The target is a MarR family transcriptional regulator from Pseudomonas.

Target sequence: MEAFFFGYQAFTAKADEMLERRGLSRVHQRIVFFIGRYPDLSVKELLDRLGVSKQALNMPLRQLTEMGLVQGVASPTDKRKRLLCLTPDGTSLEESLRREQVKLLQKAFAQAGEAAVDGWMAVNRALGDSRQA

Starting antibody Fv, with heavy and light chains each numbered sequentially: VH: DVQLQESGPSLVKPSQTLSLTCSVTGDSDDVAFSSWIRKFPGNRLEYMGYVLSDGRTYYNPSLKSRISITRDTSKNQYYLDLNSVTTEDTATYYCANISFDYWGQGTLVTVSA VL: DIVLTQSPATLSVTPGNSVSLSCRASQSVSNNLHWYQQKSHESPRLLIKYVKTLMSGIPSRFSGSGSGTDFTLSINSVETEDFGMYFCQQWSRYHATFGGGTKLEIK

Folding the sequences together gives this model.
Amino acid sequence: MEAFFFGYQAFTAKADEMLERRGLSRVHQRIVFFIGRYPDLSVKELLDRLGVSKQALNMPLRQLTEMGLVQGVASPTDKRKRLLCLTPDGTSLEESLRREQVKLLQKAFAQAGEAAVDGWMAVNRALGDSRQA
Amino acid sequence: DVQLQESGPSLVKPSQTLSLTCSVTGDSDDVAFSSWIRKFPGNRLEYMGYVLSDGRTYYNPSLKSRISITRDTSKNQYYLDLNSVTTEDTATYYCANISFDYWGQGTLVTVSA
Amino acid sequence: DIVLTQSPATLSVTPGNSVSLSCRASQSVSNNLHWYQQKSHESPRLLIKYVKTLMSGIPSRFSGSGSGTDFTLSINSVETEDFGMYFCQQWSRYHATFGGGTKLEIK
């Protein structure tokens, strides 16, 4: 349990610092991650993936839009639908955050060795399968 | 300081594949370098596409069947392959980061028999 | 795709005078409109992001305005170093498009 807590703390530390410099938090990172990963995501679909209330989403999403990181566009097939996508600046932010976390993992993998990485993957896959999507 | 440098052939024959490399040097790991843009004779600019560090790509629909953009993260290099070229693909090719803050110097590629 | 139409194609000006360059979009791009300068034998340089935000190191004689479909780049008191090509650019749905450019030249 202790190793899991300290590993998570290390994994998030640099990304949290990068977010804080911009007045952002982990919820903003999750928003840009899902919008970047799933093209043409509606606000409803974003809420479903985040597992948060509309009230909890509204201000962070507005902040990202006002900062020029996220944009909403009308659906080409249904003008009543708003679809979300990242701007180039939003894509750059999401890439930079993810790159820092990948760097940390790569360093840890090199220190731990291939067998430990395989075990880590197996444990995480098992945890992910139990959580019900 | 970040520097981008395009490299590859300056002359390609019709129907061949145009292959270019973008090499990134400098200290900034915080800047994503993943886009290709070209400028035709007559000053028309065309966005070609991008690749992200996890392999996700976007390609201009007009090029989608002919274009491939890839990355070697260990070398800080990005690659453009454009298949089945014609004389209409003659242009100056630039690499840039995704938000277009940083551009390479550009390399002229002529497609001619 | 969103078409950006720049006018005029060529603009001749005497240094010291002020100019305005037009960019019109075929449909609304909101505020996702950006301006670039390209001098002979150089790469494009980003001047203005999001209609009016001046990039670091760009002289204050450059300014941008507009919204939706109609945008303007203004240069107050043109200097000899300002001659060259100017492009507008938009980003929508993962795809960038550029205007055809305006050549700013000495009268």

All structures and binding effects described here come from computation, with nothing measured in the lab.

The first step pairs heavy S53L with heavy R56P, both in CDR-H2. Heavy S53 hydrogen-bonds to target E95 and R98, while heavy R56 bonds to the backbone of target G36 and forms a salt bridge with E94. For this variant, predicted affinity falls relative to the starting design, which remains the current lead. The model cannot place the variant reliably. Both swaps remove polar side chains and proline also constrains the loop, so either could be responsible.

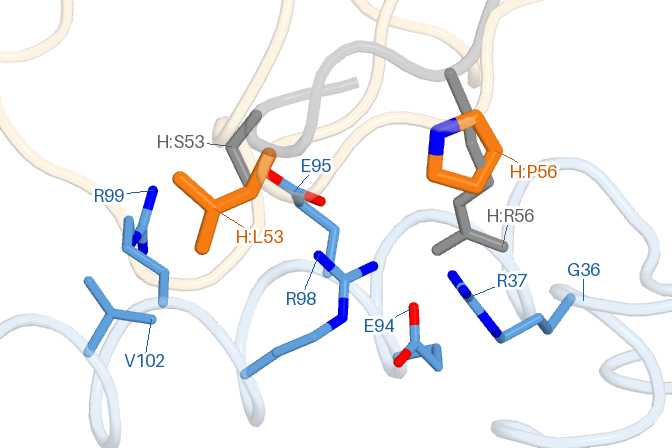
Heavy S53L and R56P near target G36, E94, E95 and R98, with old side chains in gray, new ones in orange and target residues in blue. These views use one predicted model apiece and draw its polar contacts as dashes; the text counts only contacts that most of the models share.

Next comes heavy D54Y, replacing a CDR-H2 aspartate that rests against target R98 and pairs with its charge. The binder with tyrosine is predicted to underperform the current lead by a wide margin. Its pose is uncertain, but a bulky neutral ring is probably a poor substitute for a small acid beside arginine.

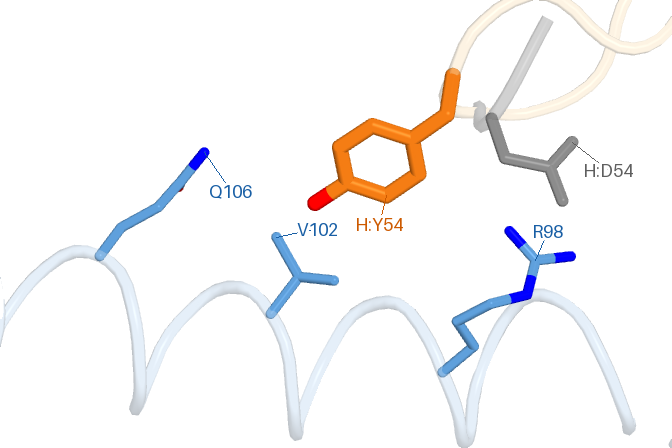
Heavy D54Y, overlaid on the earlier pose, with target R98, V102 and Q106.

Heavy R56D reverses the charge of the arginine that reaches target G36 and E94 and lies near the positive R98. The computed consequence is a large loss of binding. No dependable pose emerges. Aspartate is likely too short to reach the G36 backbone, could not donate a hydrogen bond to it, and would repel E94.

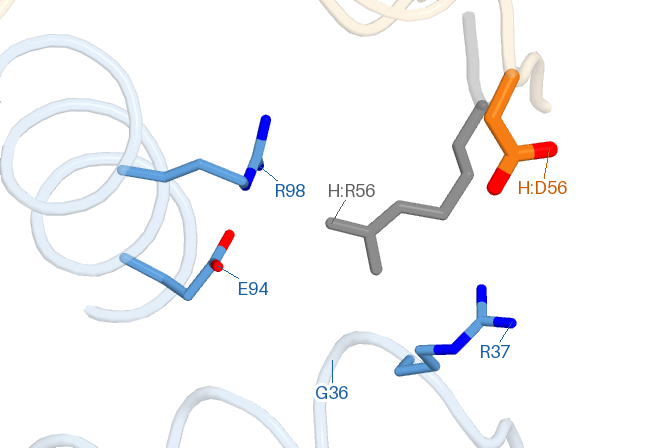
Heavy R56D, overlaid on the earlier pose, with target G36, E94 and R98.

The following step combines heavy S99G in CDR-H3 with light Y94L in CDR-L3. The serine sits against target P88, and the tyrosine lies on target P39 while bonding to the D40 backbone. Modelling places the pair far below the current lead. With no trustworthy pose and two hydroxyl-bearing side chains removed at once, the loss cannot be assigned to either.

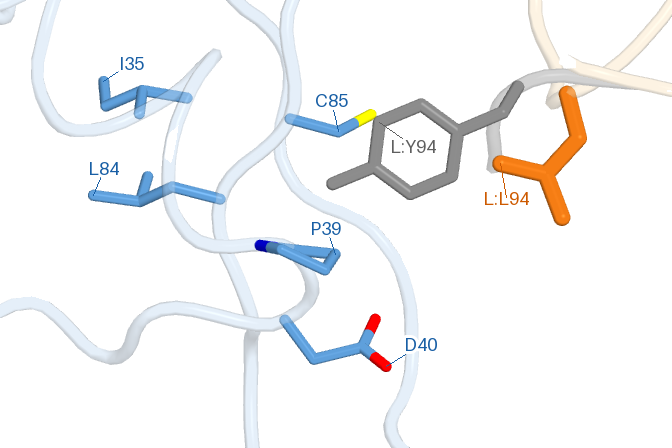
Light Y94L with target P39, D40 and C85.

Light R93K changes the CDR-L3 arginine that forms a salt bridge with target D40. Predicted affinity drops relative to the current lead, and the variant's placement is unclear. Since lysine keeps the charge, arginine's longer reach and flat, multiply bonding tip probably matter here.

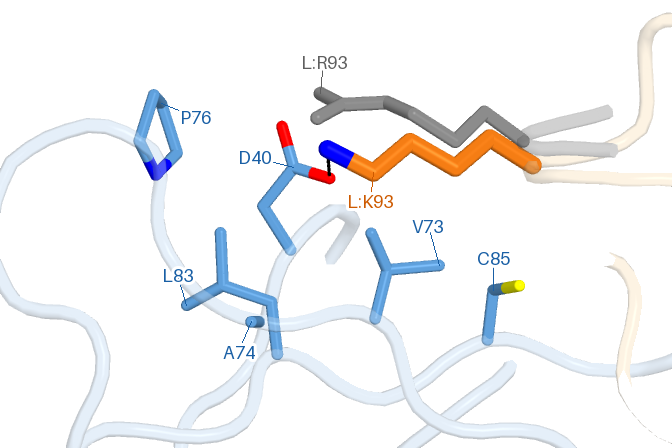
Light R93K with target D40, V73, P76 and C85.

Light N32Q lengthens a CDR-L1 side chain that hydrogen-bonds to target Q71. This binder is predicted to outbind the current lead by a wide margin and takes its place. Glutamine bonds to the backbone of target G68 and packs against T87, while light S30 and the backbones of light W91 and R93 take up Q71. Heavy S53 and D54 give up some contacts. One extra methylene appears to let the amide reach a new partner and leave Q71 to its neighbours.

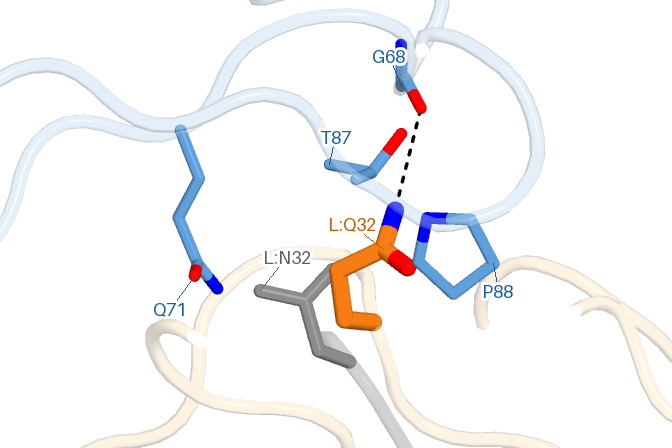
Light N32Q with target G68, Q71, T87 and P88.

On this new lead, heavy S99G is paired with light S92L in CDR-L3. Heavy S99 now hydrogen-bonds to target D89, and light S92 only grazes target Q71 and V73. The predicted effect is a large loss. Glycine makes no lasting contact, and although leucine packs on V73, light S30 loses target Q71 and light Q32 loses T87. The missing hydroxyl, the added bulk or both may unsettle the fit.

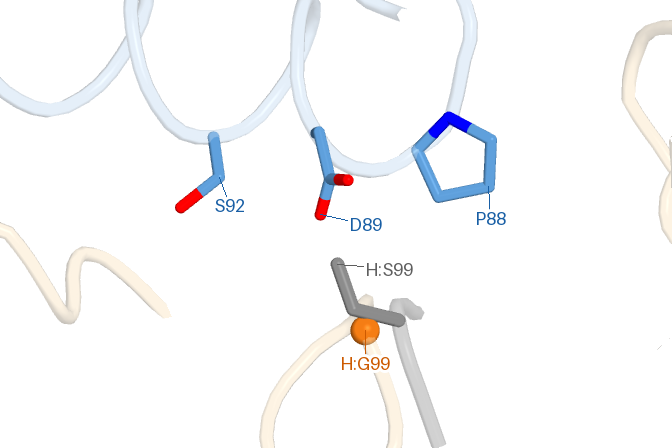
Heavy S99G with target P88, D89 and S92.

Heavy S53H replaces the serine that hydrogen-bonds to target E95. The calculation puts it about level with the current lead, and it is not kept. Histidine leans on target R99 instead, perhaps trading one modest contact for another.

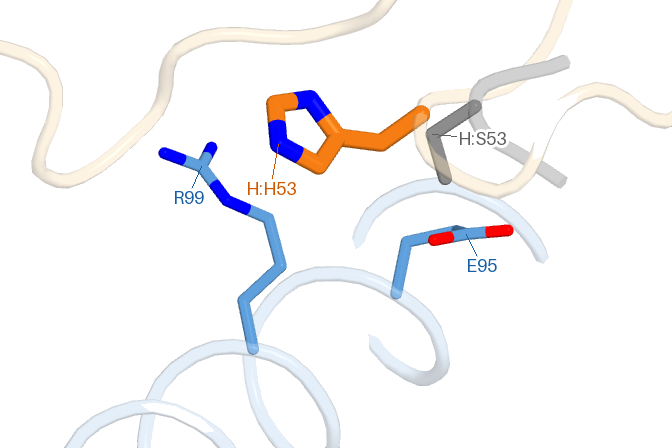
Heavy S53H with target E95 and R99.

Heavy S99V exchanges the hydroxyl that bonds to target D89 for a branched hydrocarbon. Computed affinity falls relative to the current lead. Valine packs against target P88 and D89 but cannot make the hydrogen bond, and the light S30 and Q32 contacts with target Q71 and T87 disappear again. Together with the glycine variants, this suggests that the site prefers a small hydrogen-bond donor.

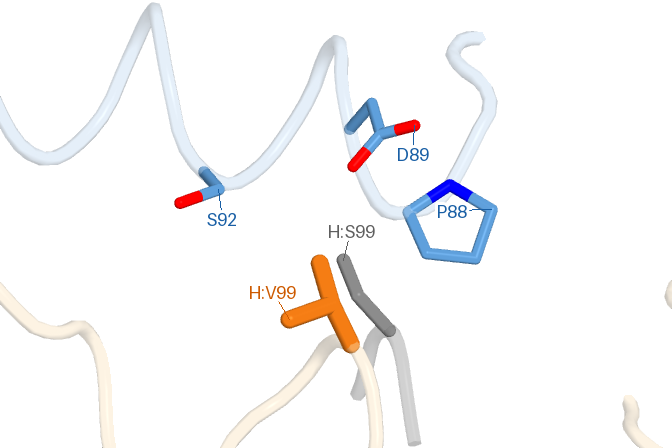
Heavy S99V with target P88, D89 and S92.

The next step joins heavy D29R in CDR-H1 with light Y50N in CDR-L2. The aspartate sits near the like-charged target E100, while the tyrosine packs on target G68 and bonds to D89. The pair is predicted to outbind the current lead, and both swaps are carried forward. Heavy R29 makes a backbone hydrogen bond with target R99, light N50 only brushes target M67 and G68, and light K49 now packs on D89. Relief of charge repulsion may help, as may the room left by tyrosine, but neither swap is tested alone.

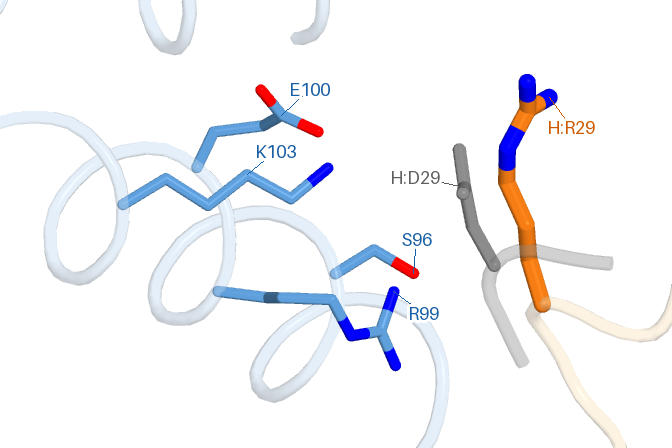
Heavy D29R with target S96, R99, E100 and K103.

Heavy S53E puts an acid in place of the serine bonded to target E95. The model finds essentially no difference in binding, so serine stays. Glutamate forms a salt bridge with target R99 and keeps a backbone bond to E95, but it also brings two negative charges together. The attraction and repulsion plausibly cancel.

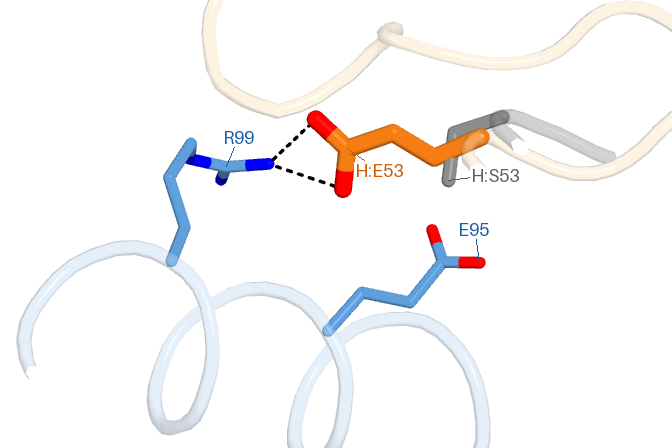
Heavy S53E with target E95 and R99.

Heavy D30I alters a CDR-H1 residue that by now has only slight contact with target S96. Modelling ranks it alongside the current lead, which is retained. Isoleucine finds no steady partner, suggesting that this position contributes little in the present pose.

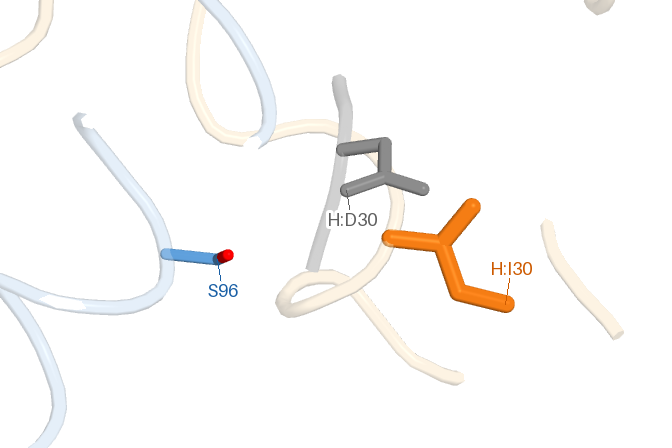
Heavy D30I with target S96.

Light N50Y and light S92Y then go in together. The asparagine sits loosely by target M67 and G68, and the serine by target Q71 and V73. Predicted affinity falls far below that of the current lead. Light Y50 bonds to target G68 and D89, and light Y92 engages Q71 and V73, but light N31 loses the target T65 backbone and light Q32 loses T87. The two rings may displace CDR-L1, though their effects cannot be separated. New contacts at a swapped position can come at a cost elsewhere.

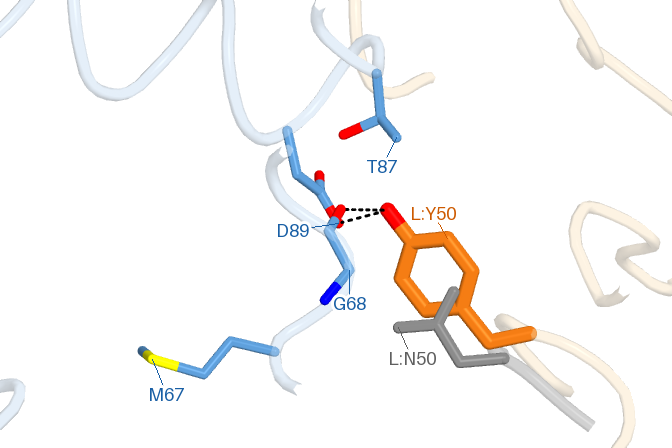
Light N50Y with target M67, G68, T87 and D89.

Light Y94Q replaces the tyrosine that hydrogen-bonds to target D40. This binder is expected to roughly match the current lead and is not adopted. Glutamine holds no steady contact, so the tyrosine's bond seems dispensable here, perhaps because light R93 also engages D40.

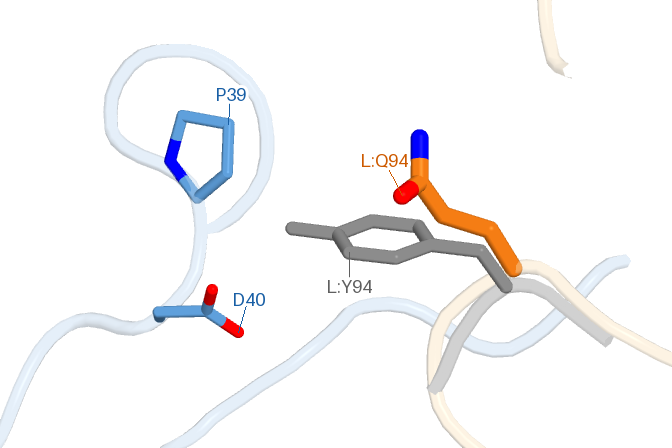
Light Y94Q with target P39 and D40.

Heavy F33S removes a CDR-H1 ring that packs against target T91, S92 and E95. The predicted result is a gain in binding, and this variant becomes the current lead. Serine hydrogen-bonds to E95, heavy A32 and S53 now pack against that glutamate, and heavy S53 regains its backbone bond to it. A small hydroxyl probably suits this polar patch better than a phenyl ring and lets the neighbouring residues settle closer.

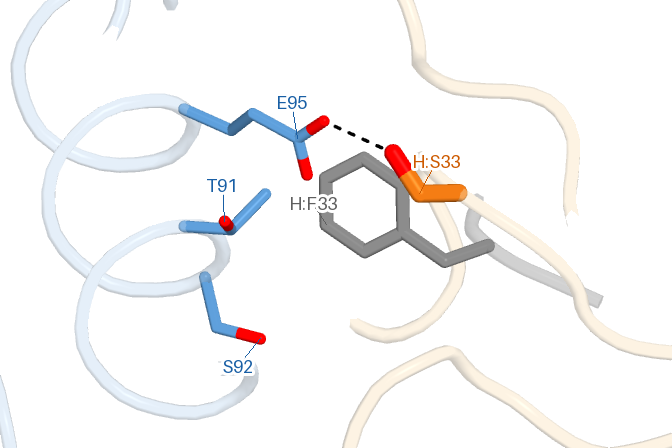
Heavy F33S with target T91, S92 and E95.

Heavy S53R is then combined with heavy R56G. The serine bonds to target E95 and R98, and the arginine to the backbone of target G36. Modelling places this variant below the current lead, so it is dropped. Heavy R53 forms a salt bridge with E95 but sits near the positive target R99, and glycine makes no stable contact. Heavy S33 also loses E95, and heavy S99 loses its bonds to target P88 and S92. Either swap could be the cause, although every variant lacking heavy R56 is predicted to bind less well.

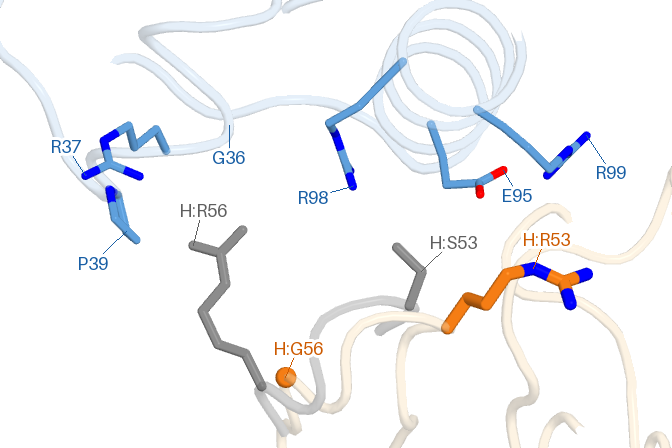
Heavy S53R and R56G with target G36, E95, R98 and R99.

The best design overall carries heavy D29R and F33S with light N32Q and Y50N. It is predicted to bind far better than the starting design, with a confidently modelled interface.

Final sequences: VH: DVQLQESGPSLVKPSQTLSLTCSVTGDSRDVASSSWIRKFPGNRLEYMGYVLSDGRTYYNPSLKSRISITRDTSKNQYYLDLNSVTTEDTATYYCANISFDYWGQGTLVTVSA VL: DIVLTQSPATLSVTPGNSVSLSCRASQSVSNQLHWYQQKSHESPRLLIKNVKTLMSGIPSRFSGSGSGTDFTLSINSVETEDFGMYFCQQWSRYHATFGGGTKLEIK

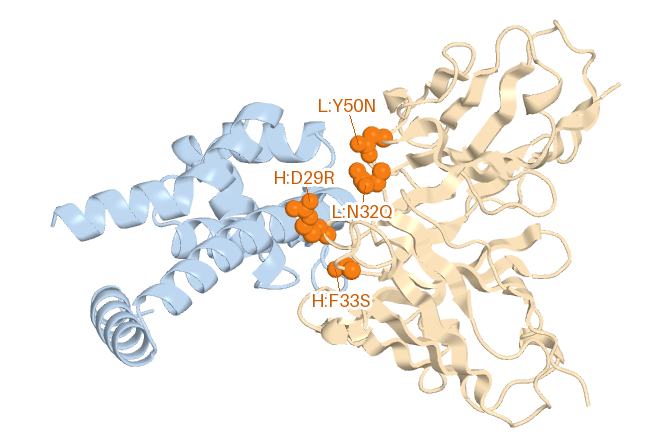
The whole final complex, with the target in pale blue, the binder in pale orange and the side chains that differ from the start as orange spheres.

Against this target, the predictions favor well-placed polar side chains over added bulk. On the heavy chain, small hydroxyls carry much of the interface: S33 and S53 bond to target E95, and S99 bonds to target P88, D89 and S92. Arginine is favored at heavy 56, where it reaches the target G36 backbone, and aspartate is preferred to tyrosine at heavy 54.

On the light chain, the predictions favor glutamine at 32 against target T87, with light S30 and the backbones of light W91 and R93 holding target Q71. Light 93 prefers arginine, which pairs with target D40 and lies across V73, P76 and C85, while light K49 supplies a positive partner for target D89. Heavy R29 and light N50 are supported only as a pair. Heavy 30, heavy 53 and light 94 tolerate some single swaps without a predicted gain.

The predictions argue against an acid at heavy 56, lysine at light 93, phenylalanine at heavy 33 and loss of the hydroxyl at heavy 99. Large side chains at light 92 also look risky, though they appear only alongside other swaps.